# Side-chain requirements of a nanobody binding a Bacteroidota Nudix protein

A phenylalanine in one of the target's loops was the most distinctive residue of the site, set among strands, loops and short helical stretches. The target was a Nudix hydrolase domain-containing protein from Bacteroidota, possibly represented by a single domain, and the binder was a nanobody (VHH). No affinity experiments underlie this account; structures and outcomes alike were computed.

Target sequence: MPLFNIRVYGILLDSQQRLLVSDEFIRGAYITKLPGGGLEFGEGTRDCLKREFKEETGLDVTIGEHFYTTDFFQISAFNQKDQIISIYYRVHAEEPIPLETKTKAFDLSPEQTSNPNGESEVFRWVHWNELNADAVTLPIDKVVIELLKKR

Starting nanobody: QVQLQESGGGLVQAGGSLRLSCAASGRTLSLYSMGWFRQAPGKEREFVAAIQLGPPITKYVDSVKGRFTISRDNSKNTVYLEMNSLKPEDTAVYYCGAGQNIFMDYRNPEDYDYWGQGTQVTVSS

Here is the predicted structure of the unmutated complex.
């Protein structure tokens, strides 16, 4: 039986106009996404995003304004069954941001990609001047990048 | 719905080269993982090469590694198969396929949702 799955993601732009992205290896696929994850029962969407940022990056972030919630039908790329609602917030972190980042896309070690059933990630900054829909992998994130560049 | 059109096939002598094109219309190719398959007479459709949705992560069947190169040009909405050092065994109809499931089995033709009509490649000895 298909279910609704709520995903919450963060738009973290730093003082140098760089967007934080996650380069992930997930079950044999390479995906660039915004940091975030699934809403769990018993938490609000802002608390979800705070939790996900802490878990993934170690950062204690402030959740700012709501940016976008998907208003079109979207099937999960991961299970091809659940309907996805994606919610995007602006996110702020105290600088200097103490997060290790890579300079090239998918700079994952052989150890991080050795298990075809595993999941791993590294973080990367994307400069505003280089930011476009091709900077992210999944169609919904491409929509969000286009909106971000217009506003 | 994406529609796929292969071109660039033909007759070539062994050791020669061909470049196949798979042009898409209706949807942007950036939304799909793409594969090349081939089918010789009396045989099942065989995996040749694939390129992942998004980043250009490629896979090849062992018999073509080092000789064939799959690539994507999003500005032309086209995927290519550069075939070098062609052998008579490469003779087949070549098909391009598109799949929306990023976790698909690239080697399995049933995991591709859309197909072109194919282009004939004939390698003479």
């Amino acid at each position: 039986m298909p279910l609704f799955n709520i995903r919450v993601y963060g738009i973290l732009l730093d003082s140098q106009q760089r967007l934080l992205v996650s380069d992930e290896f997930i079950r044999g696929a390479y995906i660039t996404k915004l940091p975030g994850g699934g809403l769990e029962f018993g938490e609000g969407t802002r608390d979800c995003l705070k939790r996900e940022f802490k878990e993934e990056t170690g950062l204690d972030v402030t959740i700012g304004e709501h940016f976008y919630t998907t208003d079109f039908f979207q099937i999960s790329a991961f299970n091809q069954k659940d309907q996805i609602i994606s919610i995007y917030y602006r996110v702020h972190a105290e600088e200097p941001i103490p997060l290790e980042t890579k300079t090239k896309a998918f700079d994952l070690s052989p150890e991080q990609t050795s298990n075809p059933n595993g999941e791993s990630e590294v973080f990367r900054w994307v400069h505003w001047n280089e930011l476009n829909a091709d900077a992210v992998t999944l169609p919904i994130d491409k929509v969000v990048i286009e909106l971000l560049k217009k506003r | 719905q994406v529609q796929l059109q292969e071109s660039g096939g033909g007759l070539v002598q062994a050791g020669g080269s061909l470049r196949l094109s798979c042009a898409a219309s209706g949807r942007t190719l950036s939304l799909y993982s793409m594969g090349w398959f081939r089918q010789a007479p009396g045989k099942e459709r065989e995996f040749v090469a694939a390129i992942q949705l998004g980043p250009p992560i490629t896979k090849y069947v062992d018999s073509v590694k080092g000789r064939f190169t799959i690539s994507r040009d999003n500005s032309k909405n086209t995927v290519y198969l550069e075939m070098n050092s062609l052998k008579p065994e490469d003779t087949a109809v070549y098909y391009c396929g598109a799949g929306q499931n990023i976790f698909m089995d690239y080697r399995n033709p049933e995991d591709y949702d859309y197909w072109g009509q194919g282009t004939q490649v004939t390698v003479s000895s």

Residues are numbered sequentially along each chain, without an antibody numbering scheme. Changes always refer to the binder. Each candidate was made from, and compared with, the best design so far, called the template.

## 1. L53W

Following L53W, the target was predicted to be bound less well than by the template. In CDR2, Leu53 had rested against the target's loop residue Thr137, whereas the tryptophan candidate could not be placed reliably. The indole may have been too bulky for this spot.

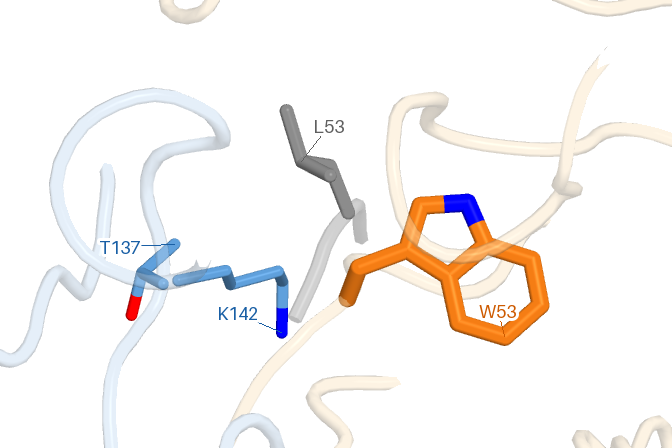
L53W beside target Thr137 and Lys142, with the old side chain gray, the new one orange and target residues blue. Throughout, dashed lines are the polar contacts of just the one model drawn; only those that persist from model to model count as bonds in the text.

## 2. G54N/I57V/F103L

Computationally, the binder carrying G54N/I57V/F103L bound unfavorably compared with the template. In CDR2, Gly54 had grazed target Thr137 and Ile57 had lain against target Tyr30. Phe103, in CDR3, had met target Ile26, Arg27, Ala29, Ala77 and Phe78. No dependable complex emerged. Losing the ring from that largely nonpolar patch was a plausible cause, but the changes were not separated.

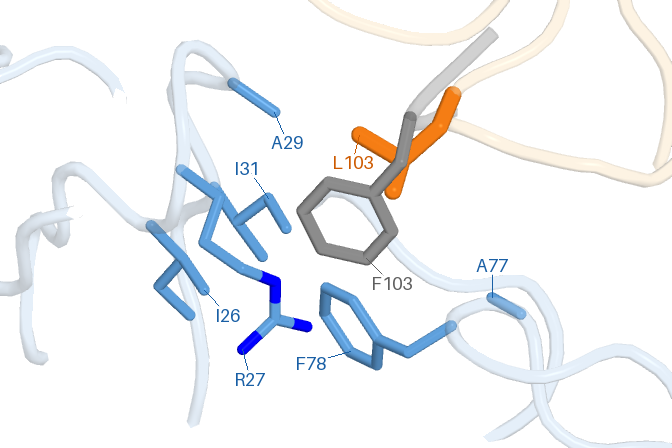
F103L among target Ile26, Arg27, Ala29, Ile31, Ala77 and Phe78.

## 3. L53S/F103Y/M104F

The predicted effect of L53S/F103Y/M104F on binding was favorable, and this candidate became the template. Ser53 replaced leucine's packing with a hydrogen bond to the backbone of target Thr137. Tyr103 kept contact with target Ala29 and Phe78 and hydrogen-bonded to the Ile26 backbone. Position 104 had no persistent partner before or after.

Elsewhere, the backbone of binder Ser30 gained a hydrogen bond to target Lys142, and Pro55 exchanged target Tyr30 for Thr32 and Ala135. Asn101 lost target Gln80, and Ile102 lost Ala29. The new hydroxyl groups may have helped by pairing with exposed backbone, though no single change could be credited.

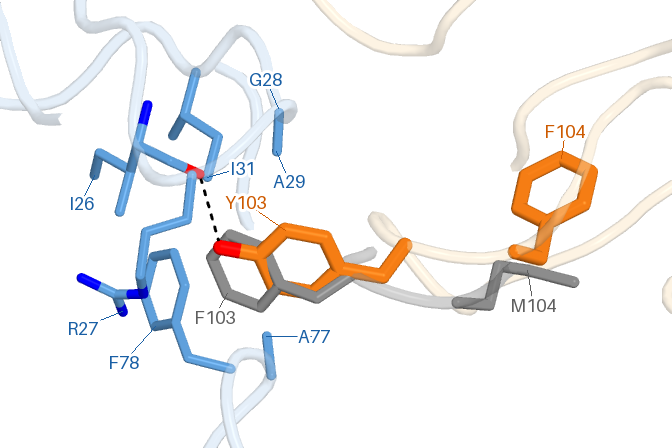
F103Y and M104F with target Ile26, Arg27, Gly28, Ala29, Ile31, Ala77 and Phe78.

## 4. L31V

Under L31V, predicted affinity fell sharply. Leu31, in CDR1, had only brushed target Lys142 in the template, yet the valine candidate had no trustworthy binding geometry. So light a contact did not explain the loss; a shorter, β-branched residue may have altered the loop.

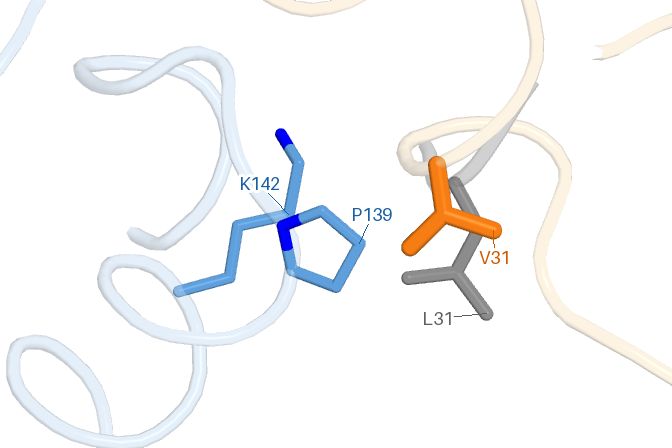
L31V, superimposed on the template's pose, near target Pro139 and Lys142.

## 5. S30N/I102P/N108D

Following S30N/I102P/N108D, modelled binding was far weaker than the template's. Ser30 had bonded to target Lys142 through its backbone, Ile102 had touched target Ile31, Ala77 and Phe78, and Asn108 had no lasting contact. The candidate's placement was uncertain, leaving no way to tell whether reshaping CDR3, adding negative charge or altering CDR1 was responsible.

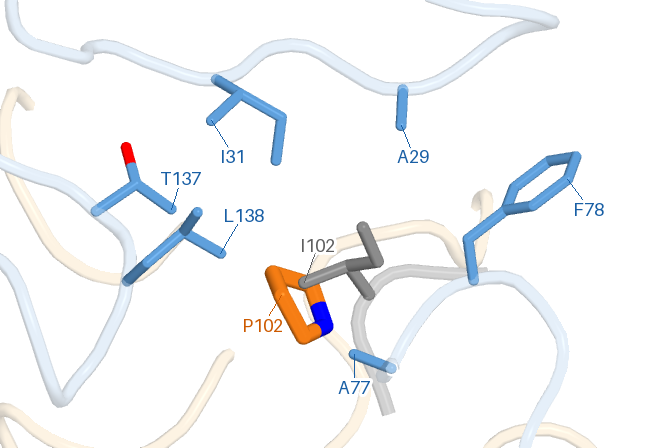
I102P with target Ala29, Ile31, Ala77, Phe78, Thr137 and Leu138.

## 6. L29F/I102L/Y103L

Computationally, L29F/I102L/Y103L compared very unfavorably with the template. Leu29 had made no stable contact, but Ile102 and Tyr103 had both engaged target Phe78 and nearby nonpolar residues. No credible pose was obtained. Leucine at 103 lacked both the ring and the hydroxyl of tyrosine, a possible cause that remained entangled with the other changes.

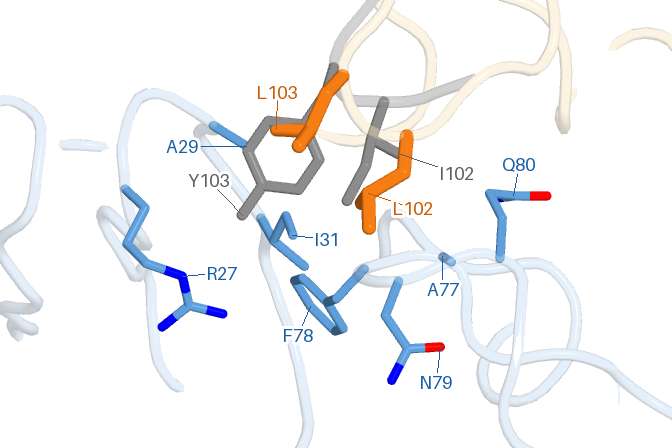
I102L and Y103L, overlaid on the template's pose, near target Arg27, Ala29, Ile31, Ala77 and Phe78.

## 7. S53Y

For S53Y, the predicted effect was strongly unfavorable. Ser53 had hydrogen-bonded to the backbone of target Thr137, and with tyrosine the complex could not be modelled convincingly. Tyrosine also carries a hydroxyl, but much farther from the main chain. Together with L53W, this suggested too little room for an aromatic ring.

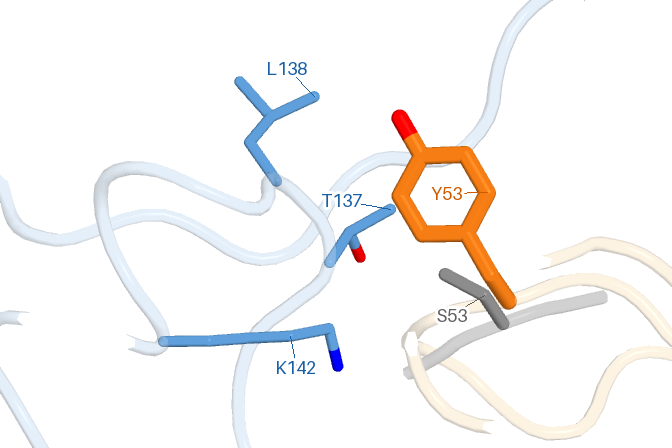
S53Y, superimposed on the template's pose, beside target Thr137, Leu138 and Lys142.

## 8. P55K

Under P55K, computed affinity dropped steeply. Pro55, in CDR2, had nestled among target Thr32, Phe106, Ala135 and Val136; the lysine candidate found no reliable orientation. A long, charged chain probably suited this compact, mostly nonpolar recess poorly, and the loop also lost proline's rigidity.

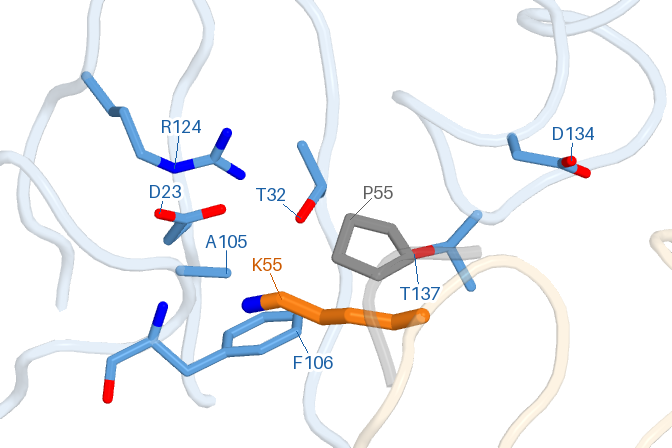
P55K, overlaid on the template's pose, near target Thr32, Phe106, Arg124, Asp134 and Thr137.

## 9. S30N/I102P/D111N

Following S30N/I102P/D111N, the target was predicted to be bound better, and the template was replaced. Asn30 preserved the backbone hydrogen bond to target Lys142. Pro102 retained target Ile31 and met Thr137 in place of Ala77 and Phe78. Asn101 now lay against target Ala77 and bonded to its backbone, while Tyr103 gained Ile31 but lost its hydrogen bond to Ile26.

Proline may have settled CDR3 into a better fit. However, candidate 5 had shared S30N/I102P, and neither position 108 nor 111 contacted the target persistently, so the contacts did not account for their opposite outcomes.

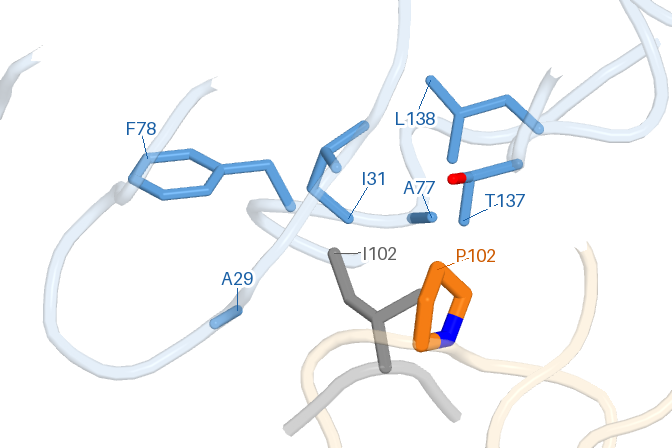
I102P with target Ala29, Ile31, Ala77, Phe78, Thr137 and Leu138.

## 10. N108D

Computationally, the binder carrying N108D bound favorably compared with the template, and the change was retained. Neither asparagine nor aspartate at this CDR3 position had a regular target partner, so any benefit was presumably indirect. This design differed from candidate 5 only by D111N, suggesting that Asp108 was useful only once the nearby Asp111 had been neutralized.

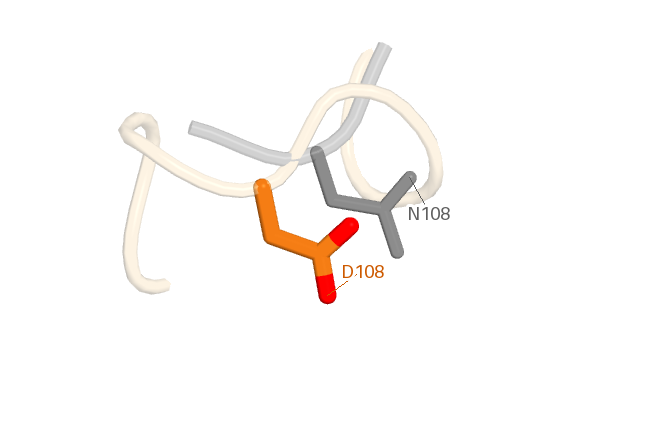
N108D, with no target residue close enough to be drawn.

## 11. N30L/P55F/P102K

The modelled effect of N30L/P55F/P102K was markedly unfavorable. Asn30 had held target Lys142 through its backbone, Pro55 had occupied the recess beside target Phe106, and Pro102 had leaned on target Thr137 and Leu138. The candidate's position was unresolved. Replacing both prolines with larger residues may have crowded the interface and loosened both loops.

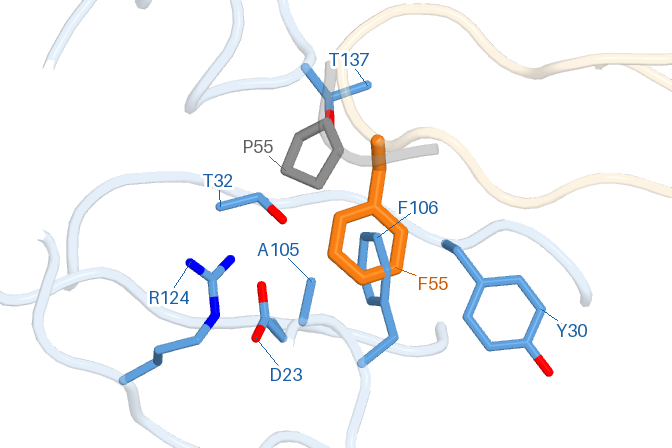
P55F, superimposed on the template's pose, near target Tyr30, Thr32, Phe106, Arg124 and Thr137.

## 12. Y103H

Under Y103H, predicted affinity declined greatly. Tyr103 had been surrounded by target Ile26, Ile31, Ala77, Phe78 and Leu138, and histidine yielded no dependable complex. This isolated change suggested that aromaticity alone was insufficient: the smaller, more polar imidazole probably covered the hydrophobic patch poorly.

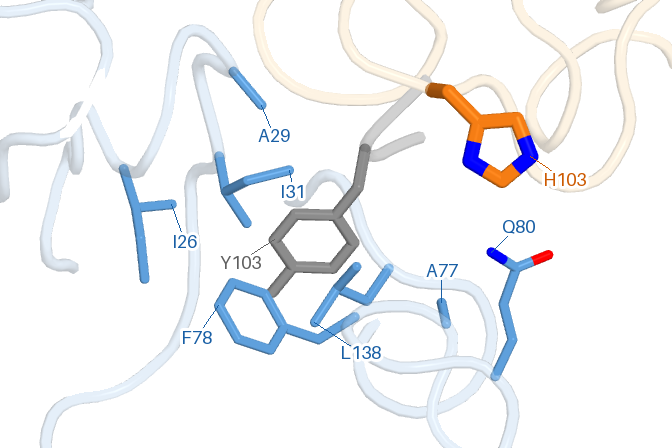
Y103H, overlaid on the template's pose, among target Ile26, Ile31, Ala77, Phe78 and Leu138.

## 13. N30T/Q52H/P56A

Following N30T/Q52H/P56A, binding was predicted to be much poorer than the template's. Thr30 kept the backbone hydrogen bond to target Lys142. In CDR2, His52 still bonded to the backbone of target Tyr30 but lost glutamine's packing against that residue, and Ala56 lost proline's faint contact with target Phe106. These modest differences hardly explained so large a decline.

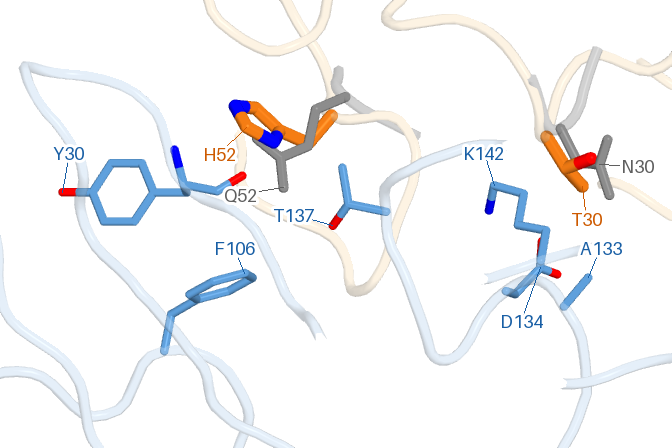
Q52H and N30T with target Tyr30, Phe106, Ala133, Asp134, Thr137 and Lys142.

## 14. G54Y/P56L/Y103V

Computationally, G54Y/P56L/Y103V bound far less favorably than the template. Gly54 had skimmed target Asp134, Val136, Thr137 and Lys142; Tyr54 pressed against Thr137. Leu56 lost the light contact with target Phe106, and Val103 merely grazed target Ala29 instead of covering tyrosine's patch.

The binder shifted. Pro55, Pro102 and Phe104 gained target Tyr30, Ala29 and Ile26, respectively, while Asn30, Leu31 and Pro55 lost target Lys142, Pro139 and Thr32. Added bulk at 54 and lost bulk at 103 may both have displaced it.

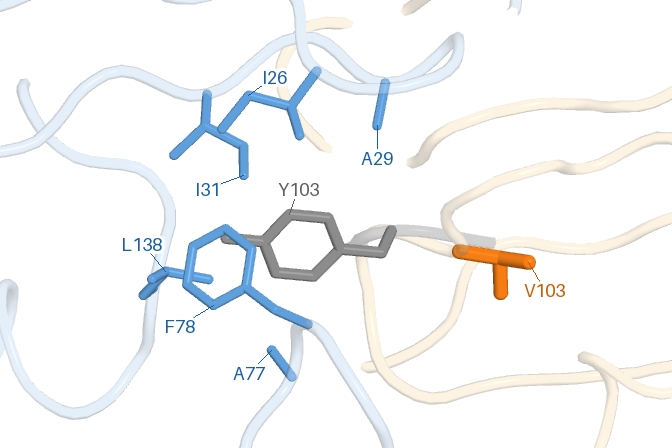
Y103V with target Ile26, Ala29, Ile31, Ala77, Phe78 and Leu138.

## 15. N30Y/P55H/N101W

For N30Y/P55H/N101W, the computed effect was strongly unfavorable, and no reliable pose remained. In the template, Asn30 had bonded to target Lys142, Pro55 had filled its recess, and Asn101 had hydrogen-bonded to the backbone of target Ala77. Any of the incoming rings might have disturbed these contacts, although the result agreed with earlier replacements of Pro55.

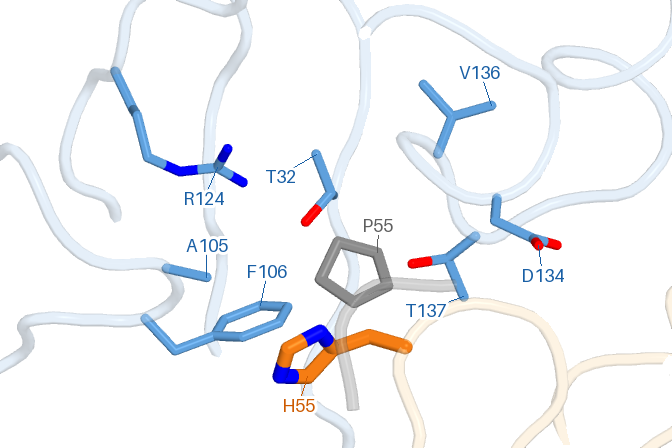
P55H near target Thr32, Phe106, Arg124, Asp134, Val136 and Thr137.

## 16. N30Y

Under N30Y, predicted affinity rose, and the candidate became the template. Binder Tyr30 exchanged the backbone hydrogen bond for packing against the helical target residues Ala133 and Lys142, while Gln52 lost its packing against the target's own Tyr30. The ring probably gained by covering alanine's methyl group and lysine's aliphatic stem. Candidate 15's decline therefore pointed toward P55H, N101W or their combination.

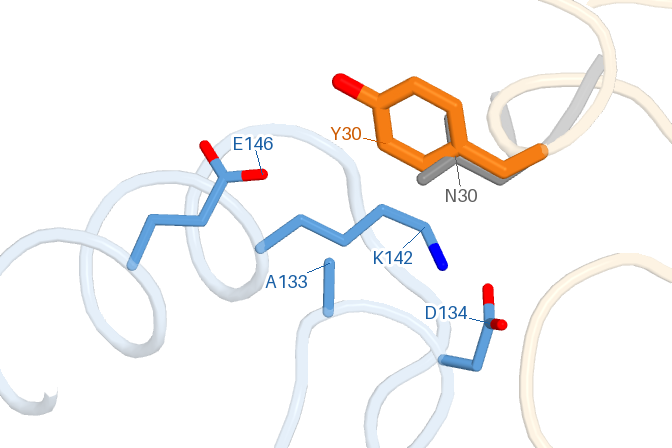
N30Y beside target Ala133, Asp134, Lys142 and Glu146.

## 17. G54R/Y103V/F104S

Following G54R/Y103V/F104S, the target was predicted to be bound far worse than by the template. Gly54 had lain close to target Thr137, Tyr103 had covered the patch around target Phe78, and Phe104 had by now come to rest against target Gln80. The candidate could not be positioned with confidence. Removing both CDR3 rings and placing arginine in a tight spot were plausible but inseparable causes.

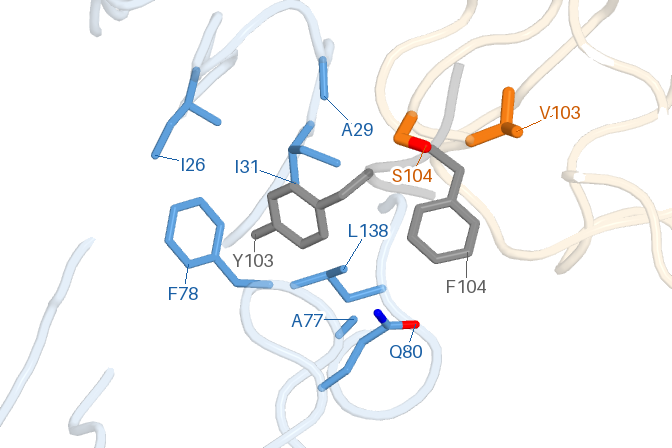
Y103V and F104S, superimposed on the template's pose, near target Ile26, Ile31, Ala77, Phe78 and Gln80.

## The final design

Candidate 16 was the best overall, with a confidently modelled interface and far better predicted binding than the start. It carried S30Y/L53S/I102P/F103Y/M104F/N108D/D111N.

Final sequence: QVQLQESGGGLVQAGGSLRLSCAASGRTLYLYSMGWFRQAPGKEREFVAAIQSGPPITKYVDSVKGRFTISRDNSKNTVYLEMNSLKPEDTAVYYCGAGQNPYFDYRDPENYDYWGQGTQVTVSS

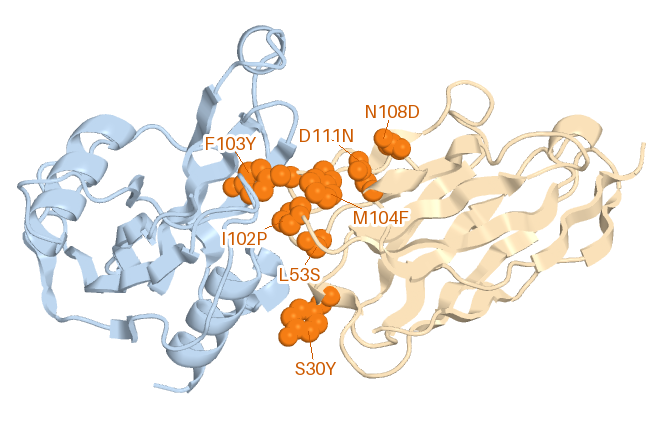
The whole final complex, with the target pale blue, the binder pale orange and side chains differing from the start as orange spheres.

## What the target asks of a binder

The predictions favored a large aromatic residue at binder position 103, with tyrosine covering target Ile26, Ile31, Ala77 and Phe78. They also favored proline at 55, against target Thr32, Phe106, Ala135 and Val136, and tyrosine at 30, over target Ala133 and Lys142. Pro102, against target Ile31, Thr137 and Leu138, and Phe104, against Gln80, extended the interface, though neither was tested alone.

Polar side chains supplied hydrogen bonds: Gln52 to the backbone of target Tyr30, Asn101 to that of Ala77, and framework Asn74 to Asp134. Ile57 added nonpolar contact with target Tyr30 and Phe106. The models also preferred Leu31 to valine, small residues at 53 and 54, and Asp108 when paired with Asn111.

The clearest things to avoid were aromatic bulk at 53, lysine at 55, valine at 31 and histidine at 103. Aliphatic residues at 103, other rings at 55 and any side chain at 54 also accompanied poorer predictions, but only in combination with other changes.